Student: What is the target, and where does the binder sit on it?

Tutor: It is the ribosome maturation factor RimM, from a bacterium of the Terrabacteria group. The site is a patch of strands and adjoining loops, where an 83-residue helical minibinder docks. Structures and outcomes alike are computed rather than measured, with each mutation's effect inferred from how the predicted interface is rated.

Student: Here is the target sequence: MSENIDYILIGKIVNTHGIKGEVKVMSETDFKSDRYHKNNKTYIDFNNEKIFVKIISFRSHKGFDLLTFEGLDDINLVEKYKGFSLYSENKKPKDLKKNEYHEVDLIGLEICQNNVIVGVINSIKTYPQCDYLEIKKNDGEMKLVPFLKEFVLDVDIQNKKVTIIEMEGLL

And here is the starting binder: MSPELREKIADVAEALEDIRPILKIYASSPNDMRLRKLAKKEMREVKRELEKNPELKRMFGGILEELEKEFEEVEAENARKRQ

Predicted structure:
């Protein structure tokens, strides 16, 4: 029997963190924003049983990825998952996103840096090395940010928000 | 006790609490060299902190030594399994 959804290994739960249901994950993926996204179907492989979970938060902590799951907000609910692997949908580019975004979908999105809205995308500028987001900051100043995963952490078309890294001189 | 020392105690305790779970998983996954590297990294970082601070060494030195011994036991068995 074949499945309609292809899953990939994205991490291994190595321990818990605190008492409010965070788990420490040794990540298998470089594409954390895509794979830890709440809209992805995700499961823990618990003793050969697929326990489907919904990731609701992600943060980095001392070299681990700290994740929480909807409804699992207490250490007693997650402690049993220590040692088990986490799998997520391996969406094809056209199912999750294609290799590039359409300019019209990006223009007007709010730019978020460290949970603060700092500007909006005014246009997309094409240069030989890469595309750049032209950002109109709250004070009206225009800045260019390379449209690369090193600088752009998350693109959320549905919620009209783009998250960029906090780096001196970037904006 | 100073706030700085209290924070260091918490950081070292957390790191030590991660090592045995990592070793347990590594014992079941002998070919996963990332787990081996992670355990070694955590132990090395704790050891470095203990060398800087005699009070931390007094508190945690014995625990670190036990974990280092456990690591060597797991690694010896895992090396055999990798054949």
């Amino acid at each position: 029997m074949s499945e309609n959804i292809d899953y990939i290994l994205i991490g291994k739960i190595v321990n818990t963190h605190g008492i409010k249901g965070e788990v420490k994950v040794m990540s298998e993926t470089d594409f954390k924003s895509d794979r830890y996204h709440k809209n992805n179907k995700t499961y823990i492989d618990f003793n050969n049983e697929k326990i489907f979970v919904k990731i609701i938060s992600f943060r980095s902590h001392k070299g681990f990825d700290l994740l929480t799951f909807e409804g699992l907000d207490d250490i007693n609910l997650v402690e049993k998952y220590k040692g088990f692997s986490l799998y997520s949908e391996n969406k094809k580019p056209k199912d999750l996103k294609k290799n590039e975004y359409h300019e019209v979908d990006l223009i007007g999105l709010e730019i978020c840096q460290n949970n603060v809205i700092v500007g909006v995308i005014n246009s997309i500028k094409t240069y030989p090395q890469c595309d750049y987001l032209e950002i109109k900051k709250n004070d009206g100043e225009m800045k260019l940010v390379p449209f690369l995963k090193e600088f752009v952490l998350d693109v959320d078309i549905q919620n009209k928000k783009v998250t960029i890294i906090e780096m001196e001189g970037l904006l | 006790m100073s706030p700085e020392l209290r924070e260091k105690i918490a950081d070292v305790a957390e790191a030590l609490e991660d090592i045995r779970p990592i070793l347990k998983i590594y014992a079941s996954s002998p070919n996963d060299m990332r787990l081996r590297k992670l355990a070694k990294k955590e132990m090395r970082e704790v050891k470095r902190e203990l060398e800087k601070n005699p009070e931390l060494k007094r508190m945690f030195g014995g625990i670190l030594e036990e974990l280092e011994k456990e690591f060597e036991e797991v690694e010896a068995e895992n090396a055999r399994k990798r054949q």

Each round mutates the best design so far, the parent. What happens with D18→N, in the binder's first helix?

Tutor: It is predicted to impair binding severely. D18 hydrogen-bonds to target N15 and rests against target K24, forming a salt bridge with it. Asparagine has nearly the same shape but no charge, and the variant has no reliable placement on the target. That suggests the negative charge matters.

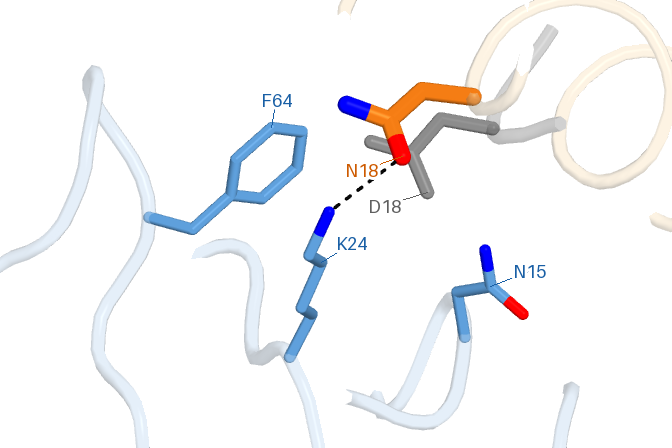
Binder D18→N beside target N15, K24 and F64, with the old side chain gray, the new one orange and target residues blue. These views use one predicted model apiece and draw its polar contacts as dashes; the text counts only contacts that most of the models share.

Student: What about E14→A, a turn earlier on that helix?

Tutor: Computed binding goes down sharply. E14 hydrogen-bonds to target H17 and H61 and forms salt bridges with target K24 and K62. Alanine's methyl group can do none of this, which probably explains why no dependable complex emerges.

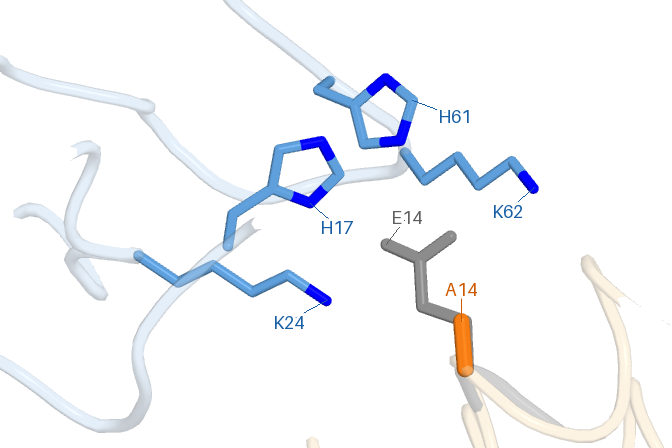
Binder E14→A with target H17, K24, H61 and K62.

Student: And P21→K, also in the first helix?

Tutor: It is far inferior by the score. P21 lies against target N15, whereas with lysine the binder's position is uncertain. A long, positive side chain may be hard to accommodate where the compact proline ring sits.

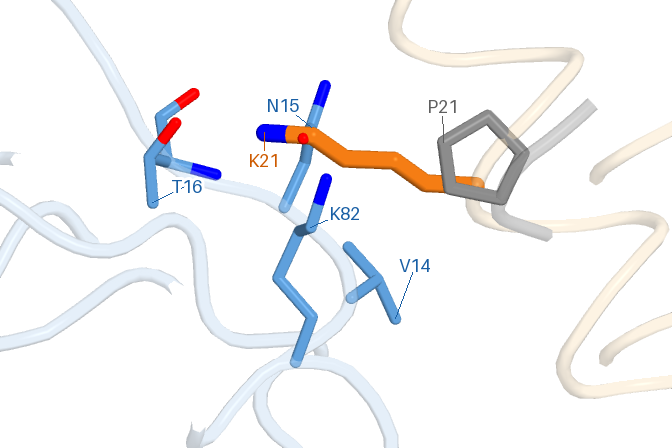
Binder P21→K overlaid on the parent's pose, near target V14, N15 and K82.

Student: How does D18→I fare?

Tutor: The modelled interface deteriorates badly, and no convincing docking remains. Isoleucine can neither hydrogen-bond to target N15 nor pair with the charge of target K24, so hydrophobic bulk seems a poor substitute for aspartate.

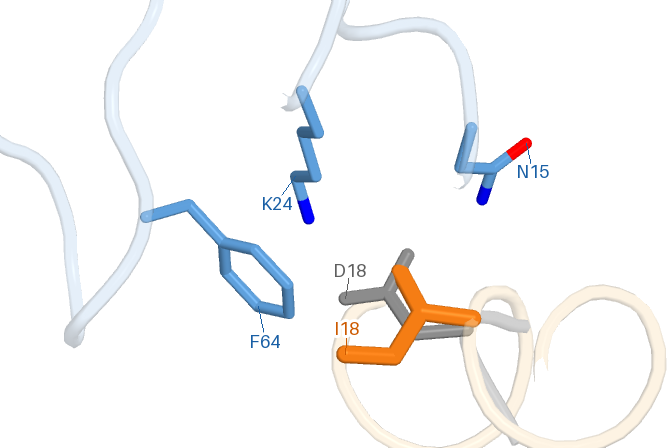
Binder D18→I overlaid on the parent's pose, near target N15, K24 and F64.

Student: What does R34→L do in the binder's second helix?

Tutor: It is predicted to impair binding. R34 lies against target M26 and E28 and forms a salt bridge with E28. Leucine gives these up and touches target K12 instead, while binder E14 loses its hydrogen bond to target H17. The arginine may help hold the whole binder in register.

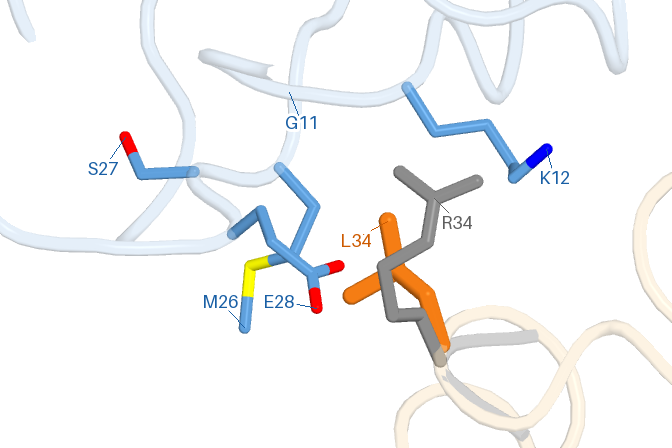
Binder R34→L with the parent overlaid on the new pose, near target K12, M26 and E28.

Student: What comes of P21→I?

Tutor: Computed binding falls steeply. Proline's contact with target N15 gives way to a complex too uncertain to interpret. Isoleucine branches close to the backbone, so crowding is a plausible cause.

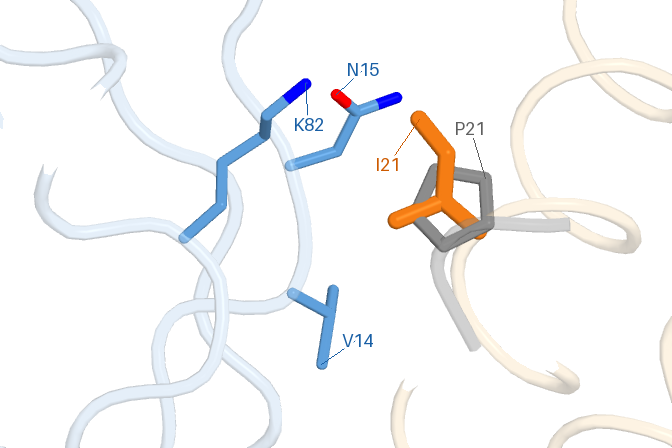
Binder P21→I with target V14, N15 and K82.

Student: And K40→I, in the second helix?

Tutor: Predicted binding is essentially unchanged, so the parent stays. Neither lysine nor isoleucine keeps a consistent contact with the target here. Binder E14 gains some packing against target H61, without evident benefit.

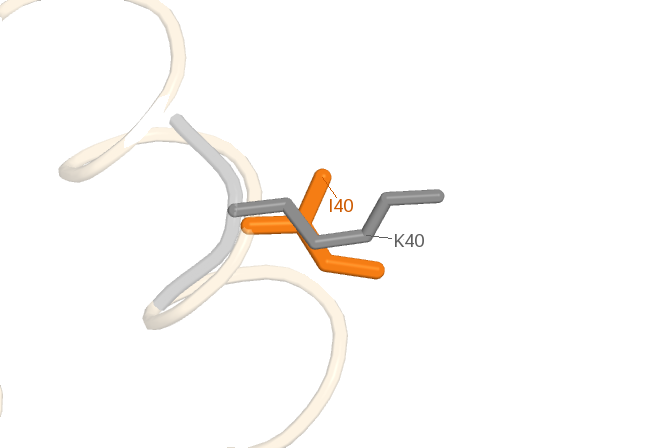
Binder K40→I, with no target residue close enough to be drawn.

Student: What about D32→S, in the loop between those helices?

Tutor: It is much inferior by the score. D32 sits near target E28, another negative charge, so removing it might be expected to help, yet the serine variant cannot be placed with confidence. The parent's contacts don't explain this.

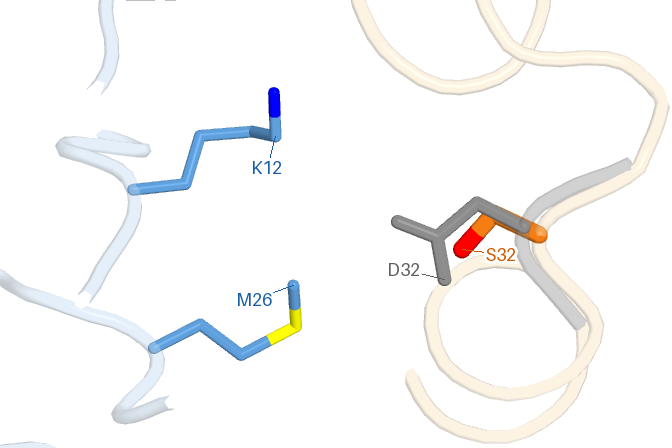
Binder D32→S overlaid on the parent's pose, near target K12 and M26.

Student: How does D32→N compare with the parent?

Tutor: It too is predicted to impair binding greatly. Asparagine removes the like charge near target E28 while keeping aspartate's size, and the docking is again unreliable. Together, these rounds suggest that the carboxylate itself is useful, perhaps for loop shape or local charge balance.

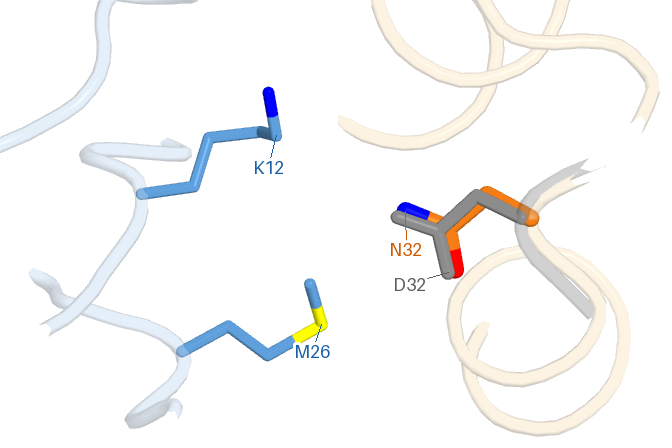
Binder D32→N overlaid on the parent's pose, near target K12 and M26.

Student: What happens with D18→H?

Tutor: Computed binding drops a long way, leaving no trustworthy arrangement of the two proteins. Histidine can form hydrogen bonds, but it is bulkier and carries no negative charge, so it probably cannot reproduce aspartate's hold on target N15 and K24.

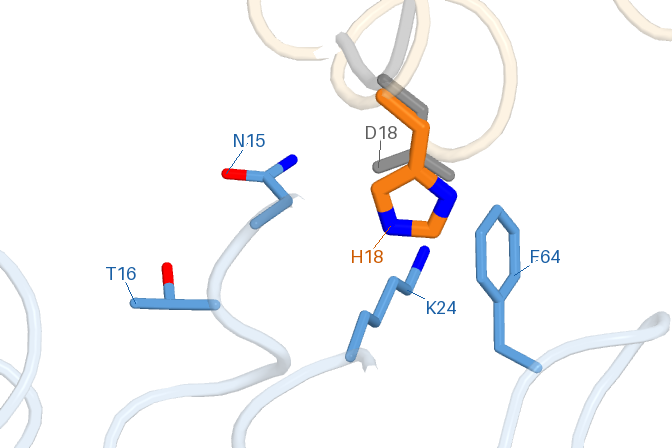
Binder D18→H overlaid on the parent's pose, near target N15, K24 and F64.

Student: And L35→M, in the second helix?

Tutor: The modelled interface improves, and this variant becomes the parent. Leucine touches target M26; methionine keeps that contact and also reaches target K12 and V14. Its longer, flexible chain seems to spread better over this surface, where even a lysine offers a hydrocarbon stem to lean on.

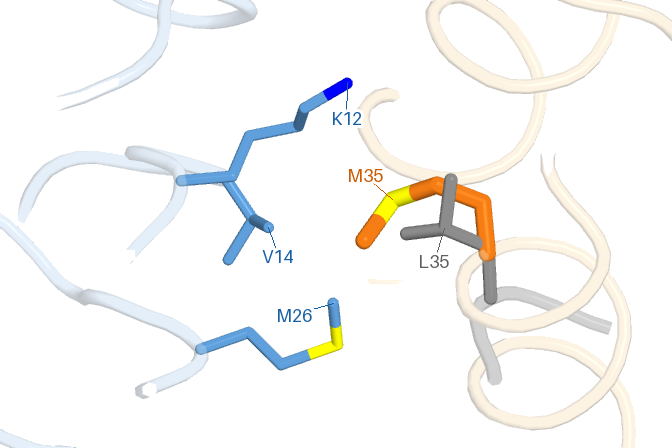
Binder L35→M with target K12, V14 and M26.

Student: With M35 in the binder, what does P21→S do?

Tutor: It is predicted to improve binding and is carried forward. Serine preserves the contact with target N15 and adds a hydrogen bond to the backbone of target V14. A small side chain with a hydroxyl appears well suited to approaching the strand's main chain, and proline has no hydrogen-bond donor to offer.

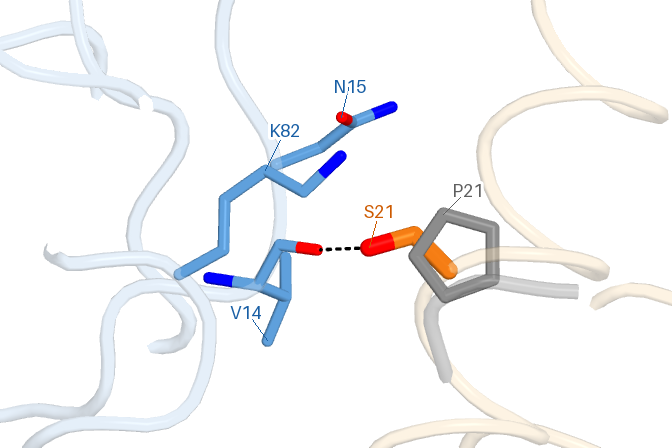
Binder P21→S with target V14, N15 and K82.

Student: What about S21→V on that parent?

Tutor: The modelled interface deteriorates markedly. Valine still meets target N15, but the hydrogen bond to the target's V14 backbone is gone. Since proline manages without that bond, valine's branched shape may add to the cost.

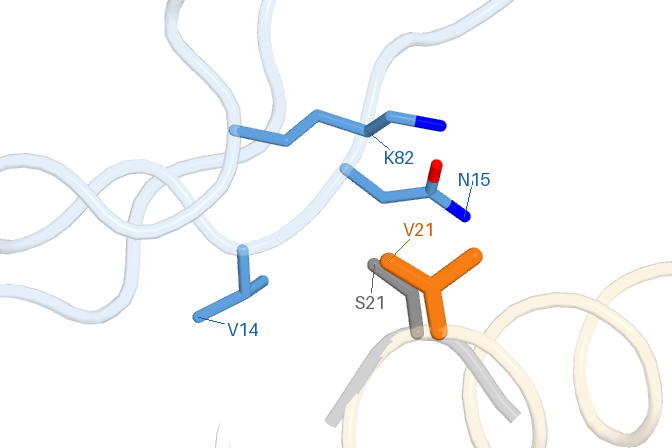
Binder S21→V with target V14, N15 and K82.

Student: And S21→Y?

Tutor: It is far inferior by the score, with no clear docking. Tyrosine has a hydroxyl, but at the end of a large ring, unlikely to meet the target's V14 backbone as serine does. Limited room would fit everything tried here: serine and proline are accommodated, while lysine, isoleucine, valine and tyrosine fare poorly.

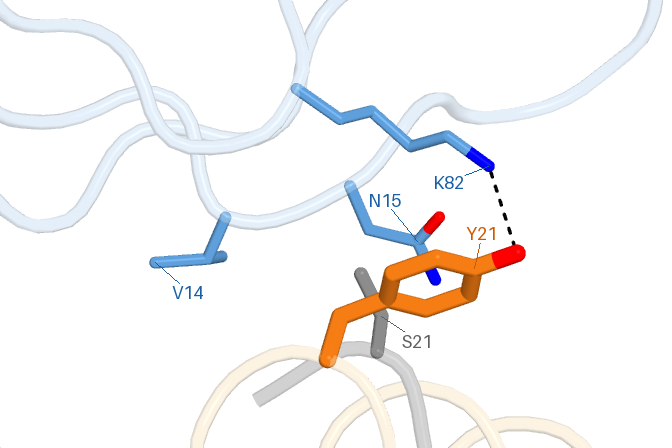
Binder S21→Y with target V14, N15 and K82.

Student: How does L38→M fare in the second helix?

Tutor: Computed binding goes down, so leucine stays. L38 nestles against target M26 and F64, while methionine retains only M26. Leucine's forked tip probably fits the aromatic ring better. The same substitution can therefore have opposite effects one helical turn apart.

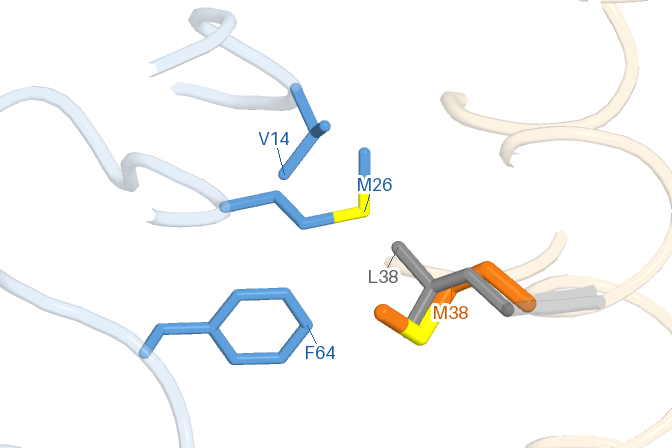
Binder L38→M with target V14, M26 and F64.

Student: What does S29→Q do in the binder's loop?

Tutor: It is superior by the score and joins M35 and S21 in the parent. Serine only grazes target K12. Glutamine hydrogen-bonds to that lysine and to the backbone of target G83. Its extra length likely bridges the gap, and its amide can both accept and donate hydrogen bonds.

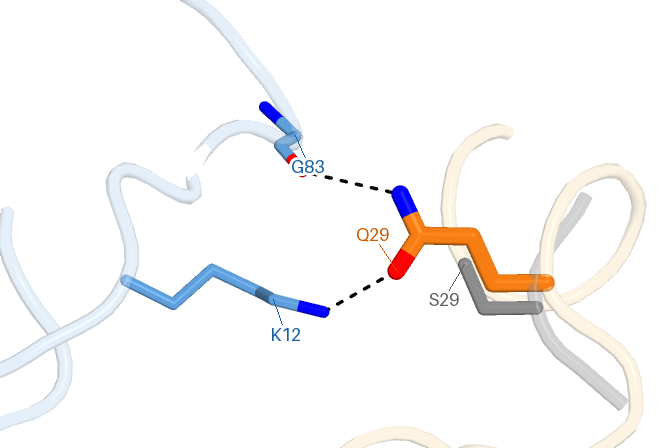
Binder S29→Q with target K12 and G83.

Student: And D18→M?

Tutor: It is predicted to impair binding heavily. Methionine lies against target V14, N15, K24 and F64, and binder E17 gains a hydrogen bond to target N15. However, aspartate's own hydrogen bond to N15 and its salt bridge with K24 are lost. Broader packing apparently cannot replace the negative charge, which every substitute tried here lacks.

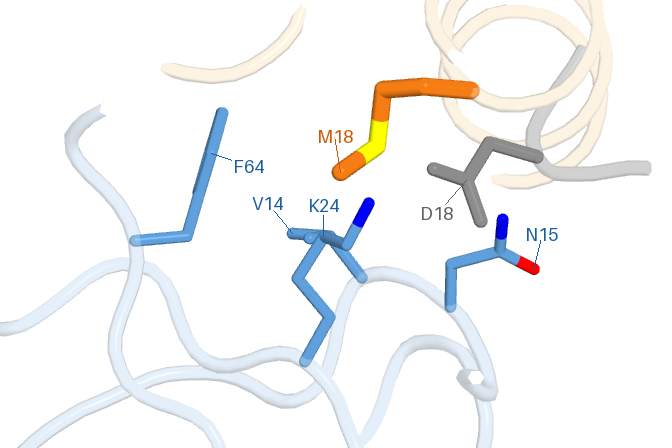
Binder D18→M with target V14, N15, K24 and F64.

Student: Which design is best overall?

Tutor: The one carrying L35→M, P21→S and S29→Q. It is far superior to the starting design by the score, and its interface is predicted with confidence. Its sequence is: MSPELREKIADVAEALEDIRSILKIYASQPNDMRMRKLAKKEMREVKRELEKNPELKRMFGGILEELEKEFEEVEAENARKRQ

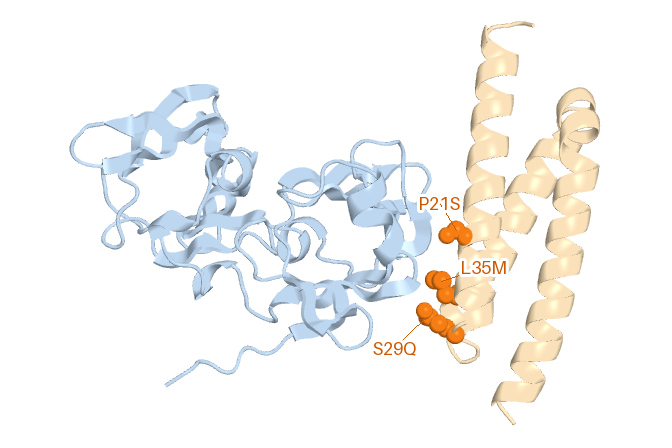
The whole final complex, with the target pale blue, the binder pale orange and the side chains that differ from the start as orange spheres.

Student: So what does this target want from a binder?

Tutor: The predictions favor an acidic face on the first helix. Binder D18 pairs with target K24 and hydrogen-bonds to N15, while binder E14 engages target H17, K24, H61 and K62. Binder D11 also pairs with target K62, though no round tests it. Further along, they favor a small serine at binder position 21, within reach of the target's V14 backbone. Binder I25, also untested, covers target V14 and G83.

In the loop, they favor glutamine at binder position 29, reaching target K12 and G83, and aspartate at 32. In the final model binder D32 forms a salt bridge with target K12, a possible clue to its value.

On the second helix, they favor arginine at 34 for target E28, methionine at 35 across target K12, V14 and M26, and leucine at 38 against target M26 and F64. Binder E42 also touches that phenylalanine, whereas binder position 40 makes no lasting contact and tolerates isoleucine.

For predicted binding, the things to avoid are removing the charges at binder positions 14, 18, 32 and 34, putting a bulky or branched side chain at 21, and giving up the contact between binder L38 and target F64.